A phenylalanine, the second of an adjacent pair, marked the binding site on archaeal ribonuclease P protein component 2. Nearby, a helix presented a largely nonpolar face with charged residues at one end.

Target sequence: MSIAPTLRPNKRYIAFKVNIEGPIKTQEAVKTILREATGFFGENTASRFGLWLTEFDEEKKQGILSCNRKYKGEAVAALTLIGSVGGSDASFQVLGVSGTIKALKRKFLKDGSNMSAL

Starting minibinder, 66 residues: MLEEFVEAVEEYAKTGDADKLAEVIQKMNPEYGKSSREAIKALGPLTPENAKKIARRFYKKVAAAQ

Backbone model:
């Protein structure tokens, strides 16, 4: 039996929504997340989080952030503590965490449900 | 609430697992406003050395913001 690379995933995926008036671009979301994680946990520690914005829907203001499994708690904390994007008041609301993107999307799309149905 | 936050920060410092810390931060609710988030950032990195100082300063900032 071959061993699938995903039997023990080293990543976690965090679904989130951004509460902000006005538009938000993907690059703004990425820069904000990285800056805040570094500011809160320090550059050395935050460099180990492996943060990657896997998906971001600029119209729905929702996204999926990947991180190393060990640092899922830190990634959730950093998202929760964000207070602004580009000088505008904002908040990031964590919607769920999963070991796969498929499970994460299914958790929010229960038989046709989606993240925009908040 | 301070006891939960202190425990969560100390557990993070001891174990490196921030799941409880993240949970407690979400319960304290960012709706306490920007001053609470700024207080956390101003105290420096979440490390074992900073744990008690962070907990006390954060609680004072949250209380003062109300």
């Amino acid at each position: 039996m071959s061993i699938a690379p995903t039997l023990r995933p080293n990543k976690r995926y965090i679904a989130f929504k951004v509460n902000i008036e006005g538009p938000i671009k993907t690059q703004e979301a990425v820069k904000t997340i990285l800056r805040e994680a570094t500011g809160f946990f320090g550059e050395n520690t935050a460099s180990r989080f492996g943060l990657w914005l896997t998906e971001f829907d600029e119209e729905k203001k929702q996204g999926i952030l990947s991180c190393n499994r060990k640092y899922k708690g830190e990634a959730v904390a950093a998202l929760t503590l964000i207070g602004s994007v580009g000088g505008s008041d904002a908040s990031f609301q964590v919607l769920g965490v999963s070991g796969t993107i498929k499970a994460l999307k299914r958790k929010f799309l229960k038989d046709g449900s989606n993240m925009s149905a908040l | 609430m301070l006891e939960e936050f202190v425990e969560a920060v100390e557990e993070y410092a001891k174990t490196g697992d921030a799941d409880k810390l993240a949970e407690v931060i979400q319960k304290m609710n960012p709706e306490y406003g920007k001053s609470s988030r700024e207080a956390i950032k101003a105290l420096g990195p979440l490390t074992p050395e900073n744990a008690k100082k962070i907990a006390r300063r954060f609680y004072k900032k949250v209380a003062a913001a109300q």

All structures and binding outcomes here were predicted by a model, and experiments might show otherwise. Each step made one swap in the baseline, the best design up to that point.

## Step 1: Q26→K

Q26, in the binder's second helix, lay against target V76 and T80. With lysine there, predicted affinity was far lower, and the baseline stood. The variant could not be placed reliably, but a charge may have been costly beside these uncharged side chains.

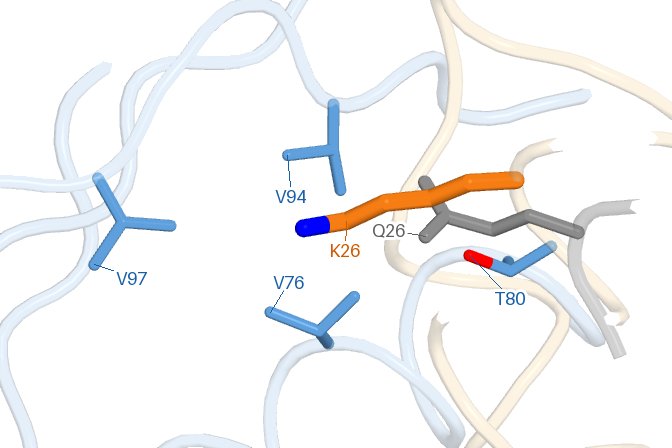
Q26→K overlaid on the earlier pose, with the old side chain gray, the new one orange, and target V76, T80 and V94 blue. Dashes in these pictures mark polar contacts in a single prediction; the text counts only contacts that most of the models share.

## Step 2: A22→K

Binder A22, a turn earlier, nestled against target G73, V76 and A77. The lysine variant was predicted to bind much more weakly and was dropped. No dependable pose emerged. Glycine and alanine let helices approach closely, which probably left no room for a long side chain.

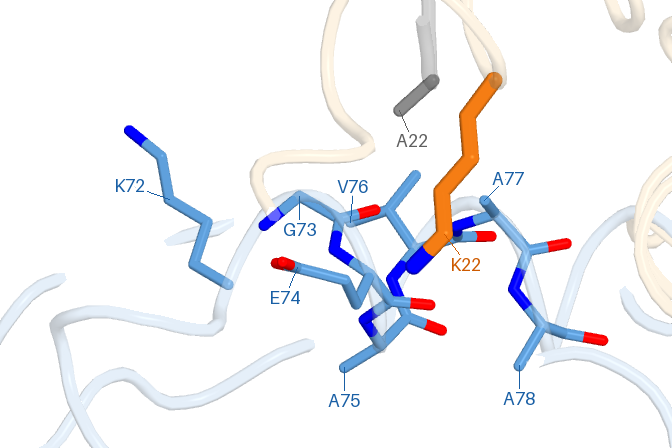
A22→K overlaid on the earlier pose, beside target G73, V76 and A77.

## Step 3: Y12→M

Y12, in the binder's first helix, touched target F41 and E74 and hydrogen-bonded to the latter. Methionine made the design less likely to bind, by the model, and was not kept. Its placement was uncertain, though losing the aromatic ring and its hydroxyl was a plausible cause.

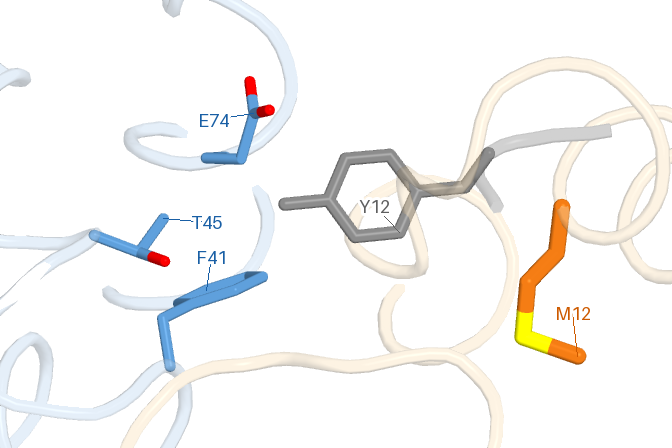
Y12→M superimposed on the earlier pose, near target F41, T45 and E74.

## Step 4: D19→S

D19, in the binder's second helix, formed a salt bridge with target K72. Serine left predicted affinity about the same, so the baseline stayed. S19 made no lasting target contact, suggesting that the bridge added little, as is common for ion pairs that compete with water.

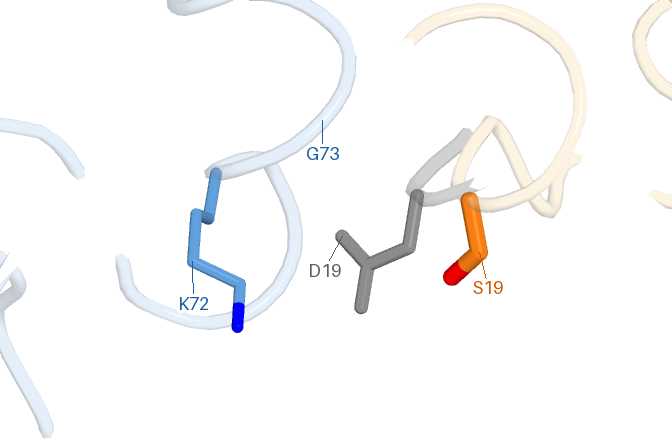
D19→S beside target K72 and G73.

## Step 5: A22→D

Aspartate replaced the binder alanine that faced target G73, V76 and A77. This design was predicted to bind far worse and was discarded. It had no trustworthy pose. Both charges had now fared badly here, pointing to bulk or the cost of burying any charge.

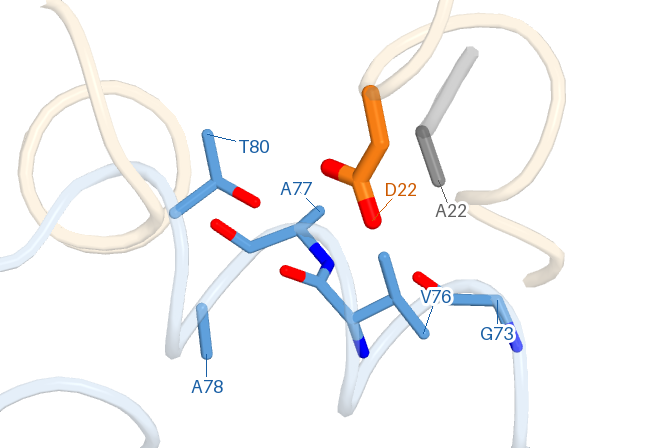
A22→D laid onto the earlier pose, with target G73, V76 and A77.

## Step 6: I40→V

I40, in the binder's third helix, rested on the target's F40. With valine, the design was predicted to bind more weakly, and isoleucine stayed. The new contacts were uncertain, but a side chain one carbon shorter may have reached the ring less well.

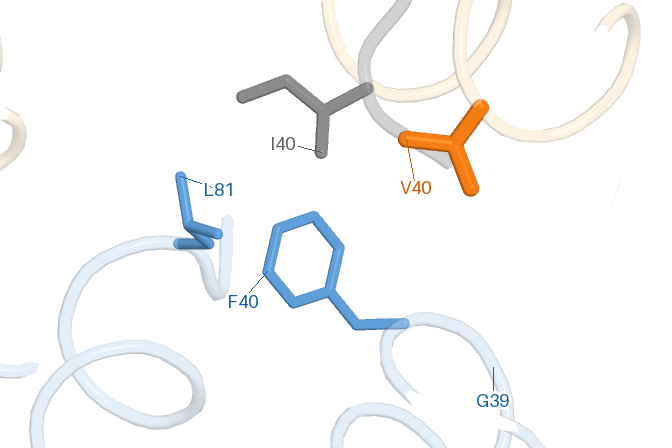
I40→V overlaid on the earlier pose, near target G39, F40 and L81.

## Step 7: Y12→H

Histidine took the place of the binder tyrosine that met target F41 and E74. Predicted affinity was much lower, and the swap was dropped. The model settled on no clear pose. A smaller, more polar ring perhaps matched neither tyrosine's packing nor its reach.

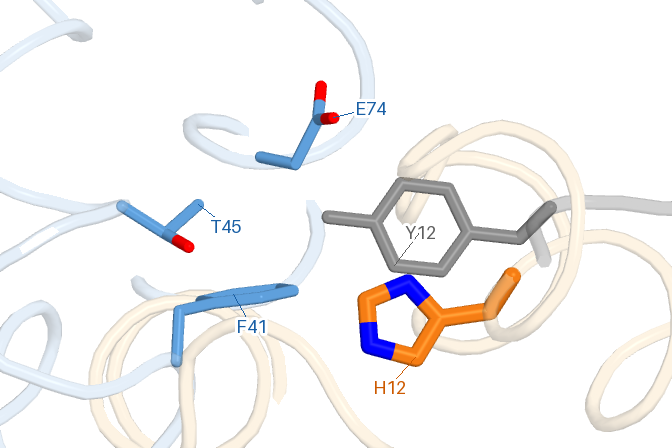
Y12→H laid onto the earlier pose, with target F41, T45 and E74.

## Step 8: I25→V

I25, in the binder's second helix, leaned on target T80 and L81. The valine variant was predicted to bind about equally well and was not adopted. V25 kept both partners, while binder L21 gained contact with target F41 and binder R37 with target I82. A smaller branched hydrophobe apparently sufficed, perhaps helped by those adjustments.

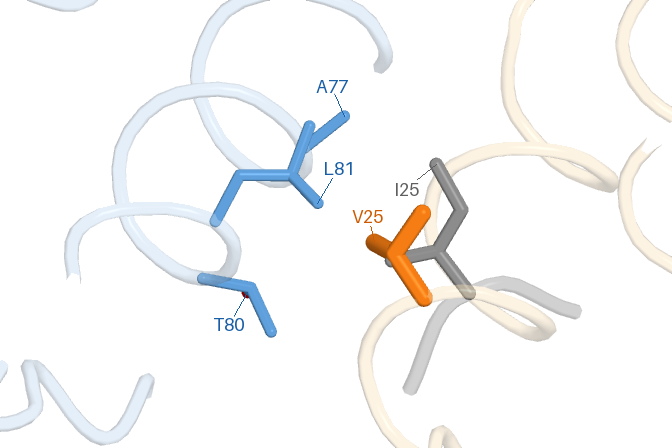
I25→V beside target A77, T80 and L81.

## Step 9: G44→W

Binder G44 had no stable target contact, although its loop neighbours P45 and L46 touched target F41. Tryptophan made binding far less likely, by the model, so glycine remained. No reliable pose was available to explain this. The loop may have needed glycine's backbone freedom or lacked space for a large ring.

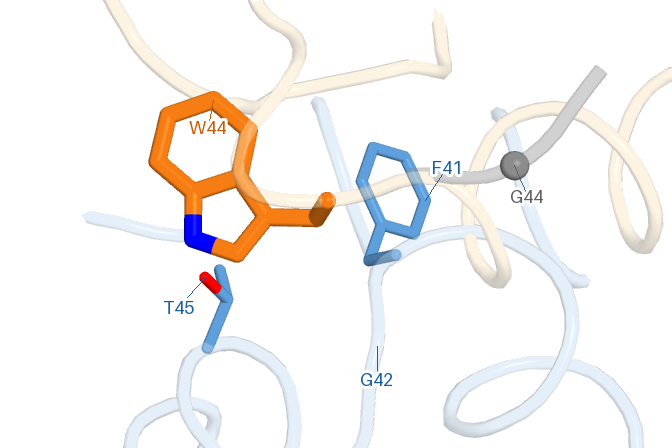
G44→W superimposed on the earlier pose, near target F41, G42 and T45.

## Step 10: Y12→R

Arginine replaced binder Y12, the partner of target F41 and E74. The variant was predicted to bind much worse and was set aside. Arginine can pair with glutamate, but no convincing complex emerged. In this baseline, tyrosine's combination of ring and hydroxyl seemed hard to replace.

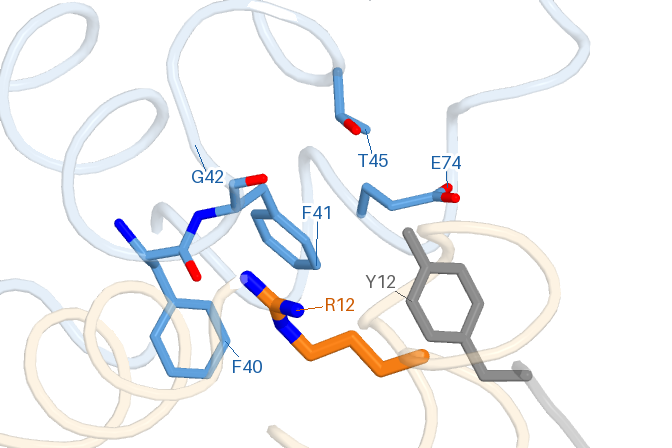
Y12→R overlaid on the earlier pose, with target F40, F41 and E74.

## Step 11: G33→K

G33, in the binder's third helix, made no consistent contact with the target. With lysine, predicted affinity was far higher, and this design became the baseline. K33 only grazed target T80 and L81, too little to explain the gain. Replacing a flexible glycine may have steadied the helix.

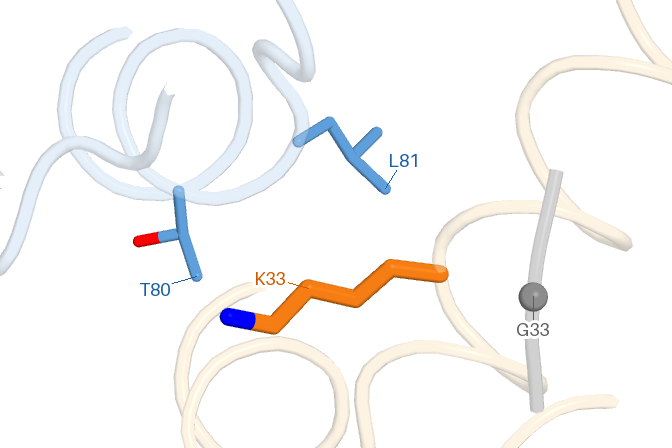
G33→K near target T80 and L81, with the old binder laid onto the new pose.

## Step 12: Q26→K alongside K33

Binder Q26, still against target V76 and T80, was again swapped for lysine. The design was predicted to bind far more weakly than the new baseline, which stood. Once more the pose was uncertain, and K33 evidently did not offset the penalty.

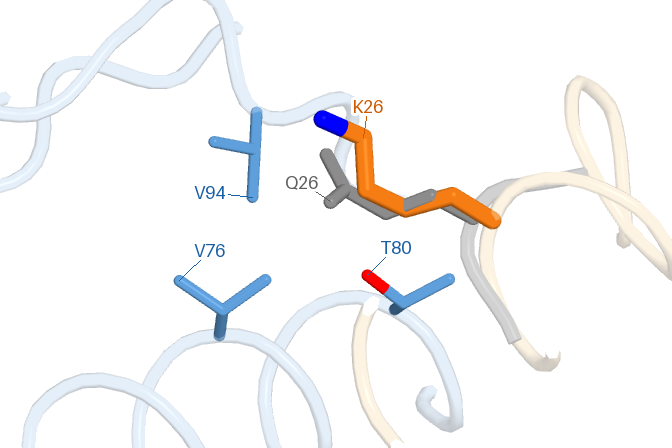
Q26→K beside target V76, T80 and V94.

## Step 13: S36→L

S36, in the binder's third helix, just brushed target L81. The modelled interface improved with leucine, which joined K33 in the baseline. L36 packed against target L81, a nonpolar pairing that probably supplied the gain. Binder D19 also acquired a hydrogen bond to the backbone of target G73, while binder Y12 lost its contacts with target F41 and E74, including the hydrogen bond.

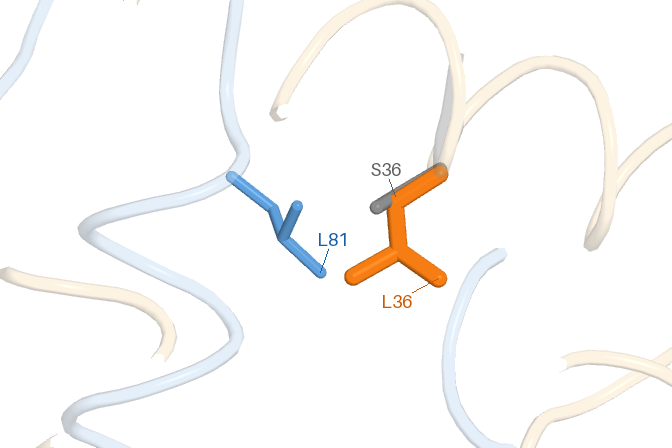
S36→L next to target L81.

## Step 14: I25→Q

Glutamine replaced binder I25, which lay on target T80 and L81. Predicted affinity was lower, and isoleucine was retained. Q25 touched target A77 instead, and binder D19 lost its hydrogen bond to target G73. Since valine had been tolerated, the position seemed to need nonpolar character more than an exact size.

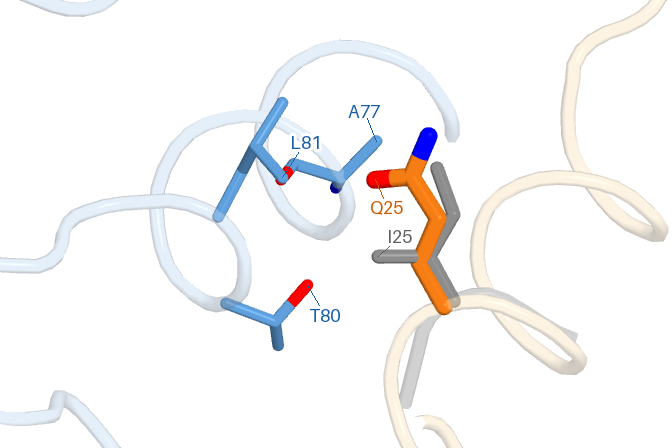
I25→Q with target A77, T80 and L81.

## Step 15: A22→F

Binder A22, seated against target G73, V76 and A77, became phenylalanine. The modelled interface deteriorated sharply, and the baseline held. The ring met target F41, E74 and A77, and binder R37 reached target G83. However, binder A18 parted from target G73 and E74, and binder D19 lost its salt bridge. Even uncharged bulk appeared to disturb the close fit.

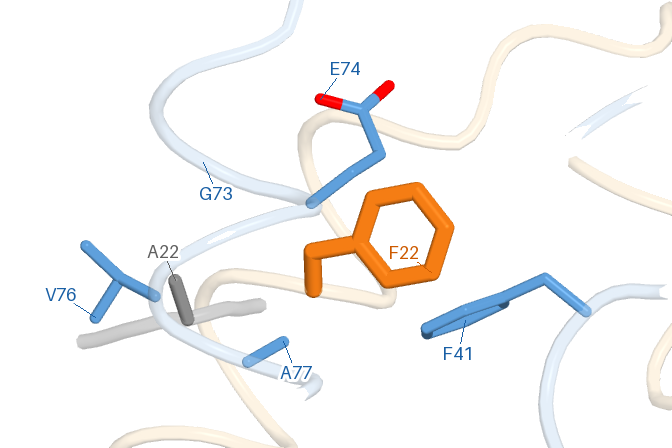
A22→F among target F41, G73, E74, V76 and A77.

## Step 16: A18→Q

A18, in the loop before the binder's second helix, sat against target G73 and E74. The glutamine variant was much less likely to bind, by the model, and was not kept. Q18 touched only E74. Binder D19 lost its bonds to target K72 and G73, and binder I25 left target T80, suggesting that the longer side chain had levered the helix away.

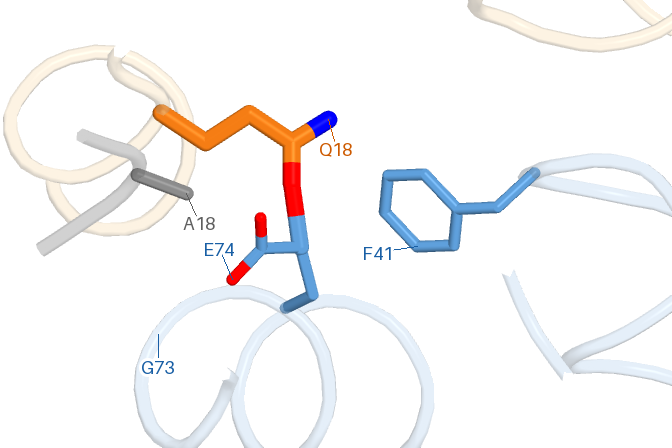
A18→Q beside target F41, G73 and E74.

## The final design and the target's preferences

The best design carried G33→K and S36→L. It was predicted to bind far more tightly than the start, with a confidently modelled interface.

Final sequence: MLEEFVEAVEEYAKTGDADKLAEVIQKMNPEYKKSLREAIKALGPLTPENAKKIARRFYKKVAAAQ

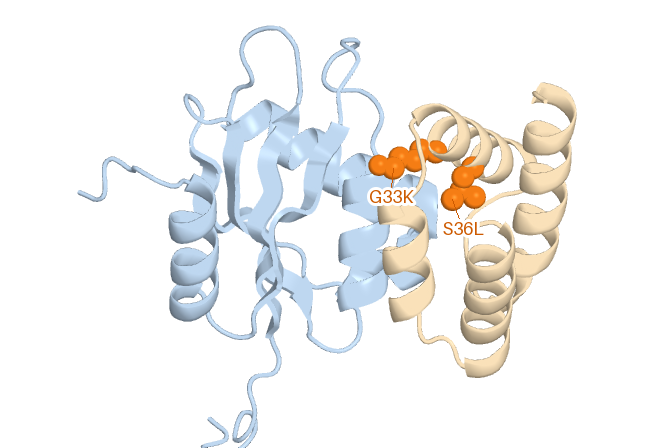
The whole final complex, with the target pale blue, the binder pale orange, and the side chains from G33→K and S36→L as orange spheres.

The predictions favored small residues facing the target helix around G73 and A77. Alanine suited binder positions 18 and 22, where every larger replacement tried was heavily penalized. Glutamine was strongly preferred to lysine at binder position 26, whereas the salt bridge from binder D19 seemed dispensable in the starting design.

Around target L81, the predictions favored nonpolar packing from the binder: isoleucine or valine at 25 and leucine at 36, along with lysine rather than glycine at 33. In the final model, binder K33 lay against L81, and binder R37, never varied, touched target F40 and L81 and hydrogen-bonded to the L81 backbone.

The target's phenylalanine pair was covered by binder I40, P45 and L46, with a backbone hydrogen bond joining L46 to target F40. Here the model preferred isoleucine to valine at binder position 40, and glycine to tryptophan at 44. Tyrosine was the best residue tried at binder position 12, although its contacts later disappeared. Above all, the predictions argued against bulk where the helices met closely, positive charge facing target V76 and T80, and a polar side chain at binder position 25.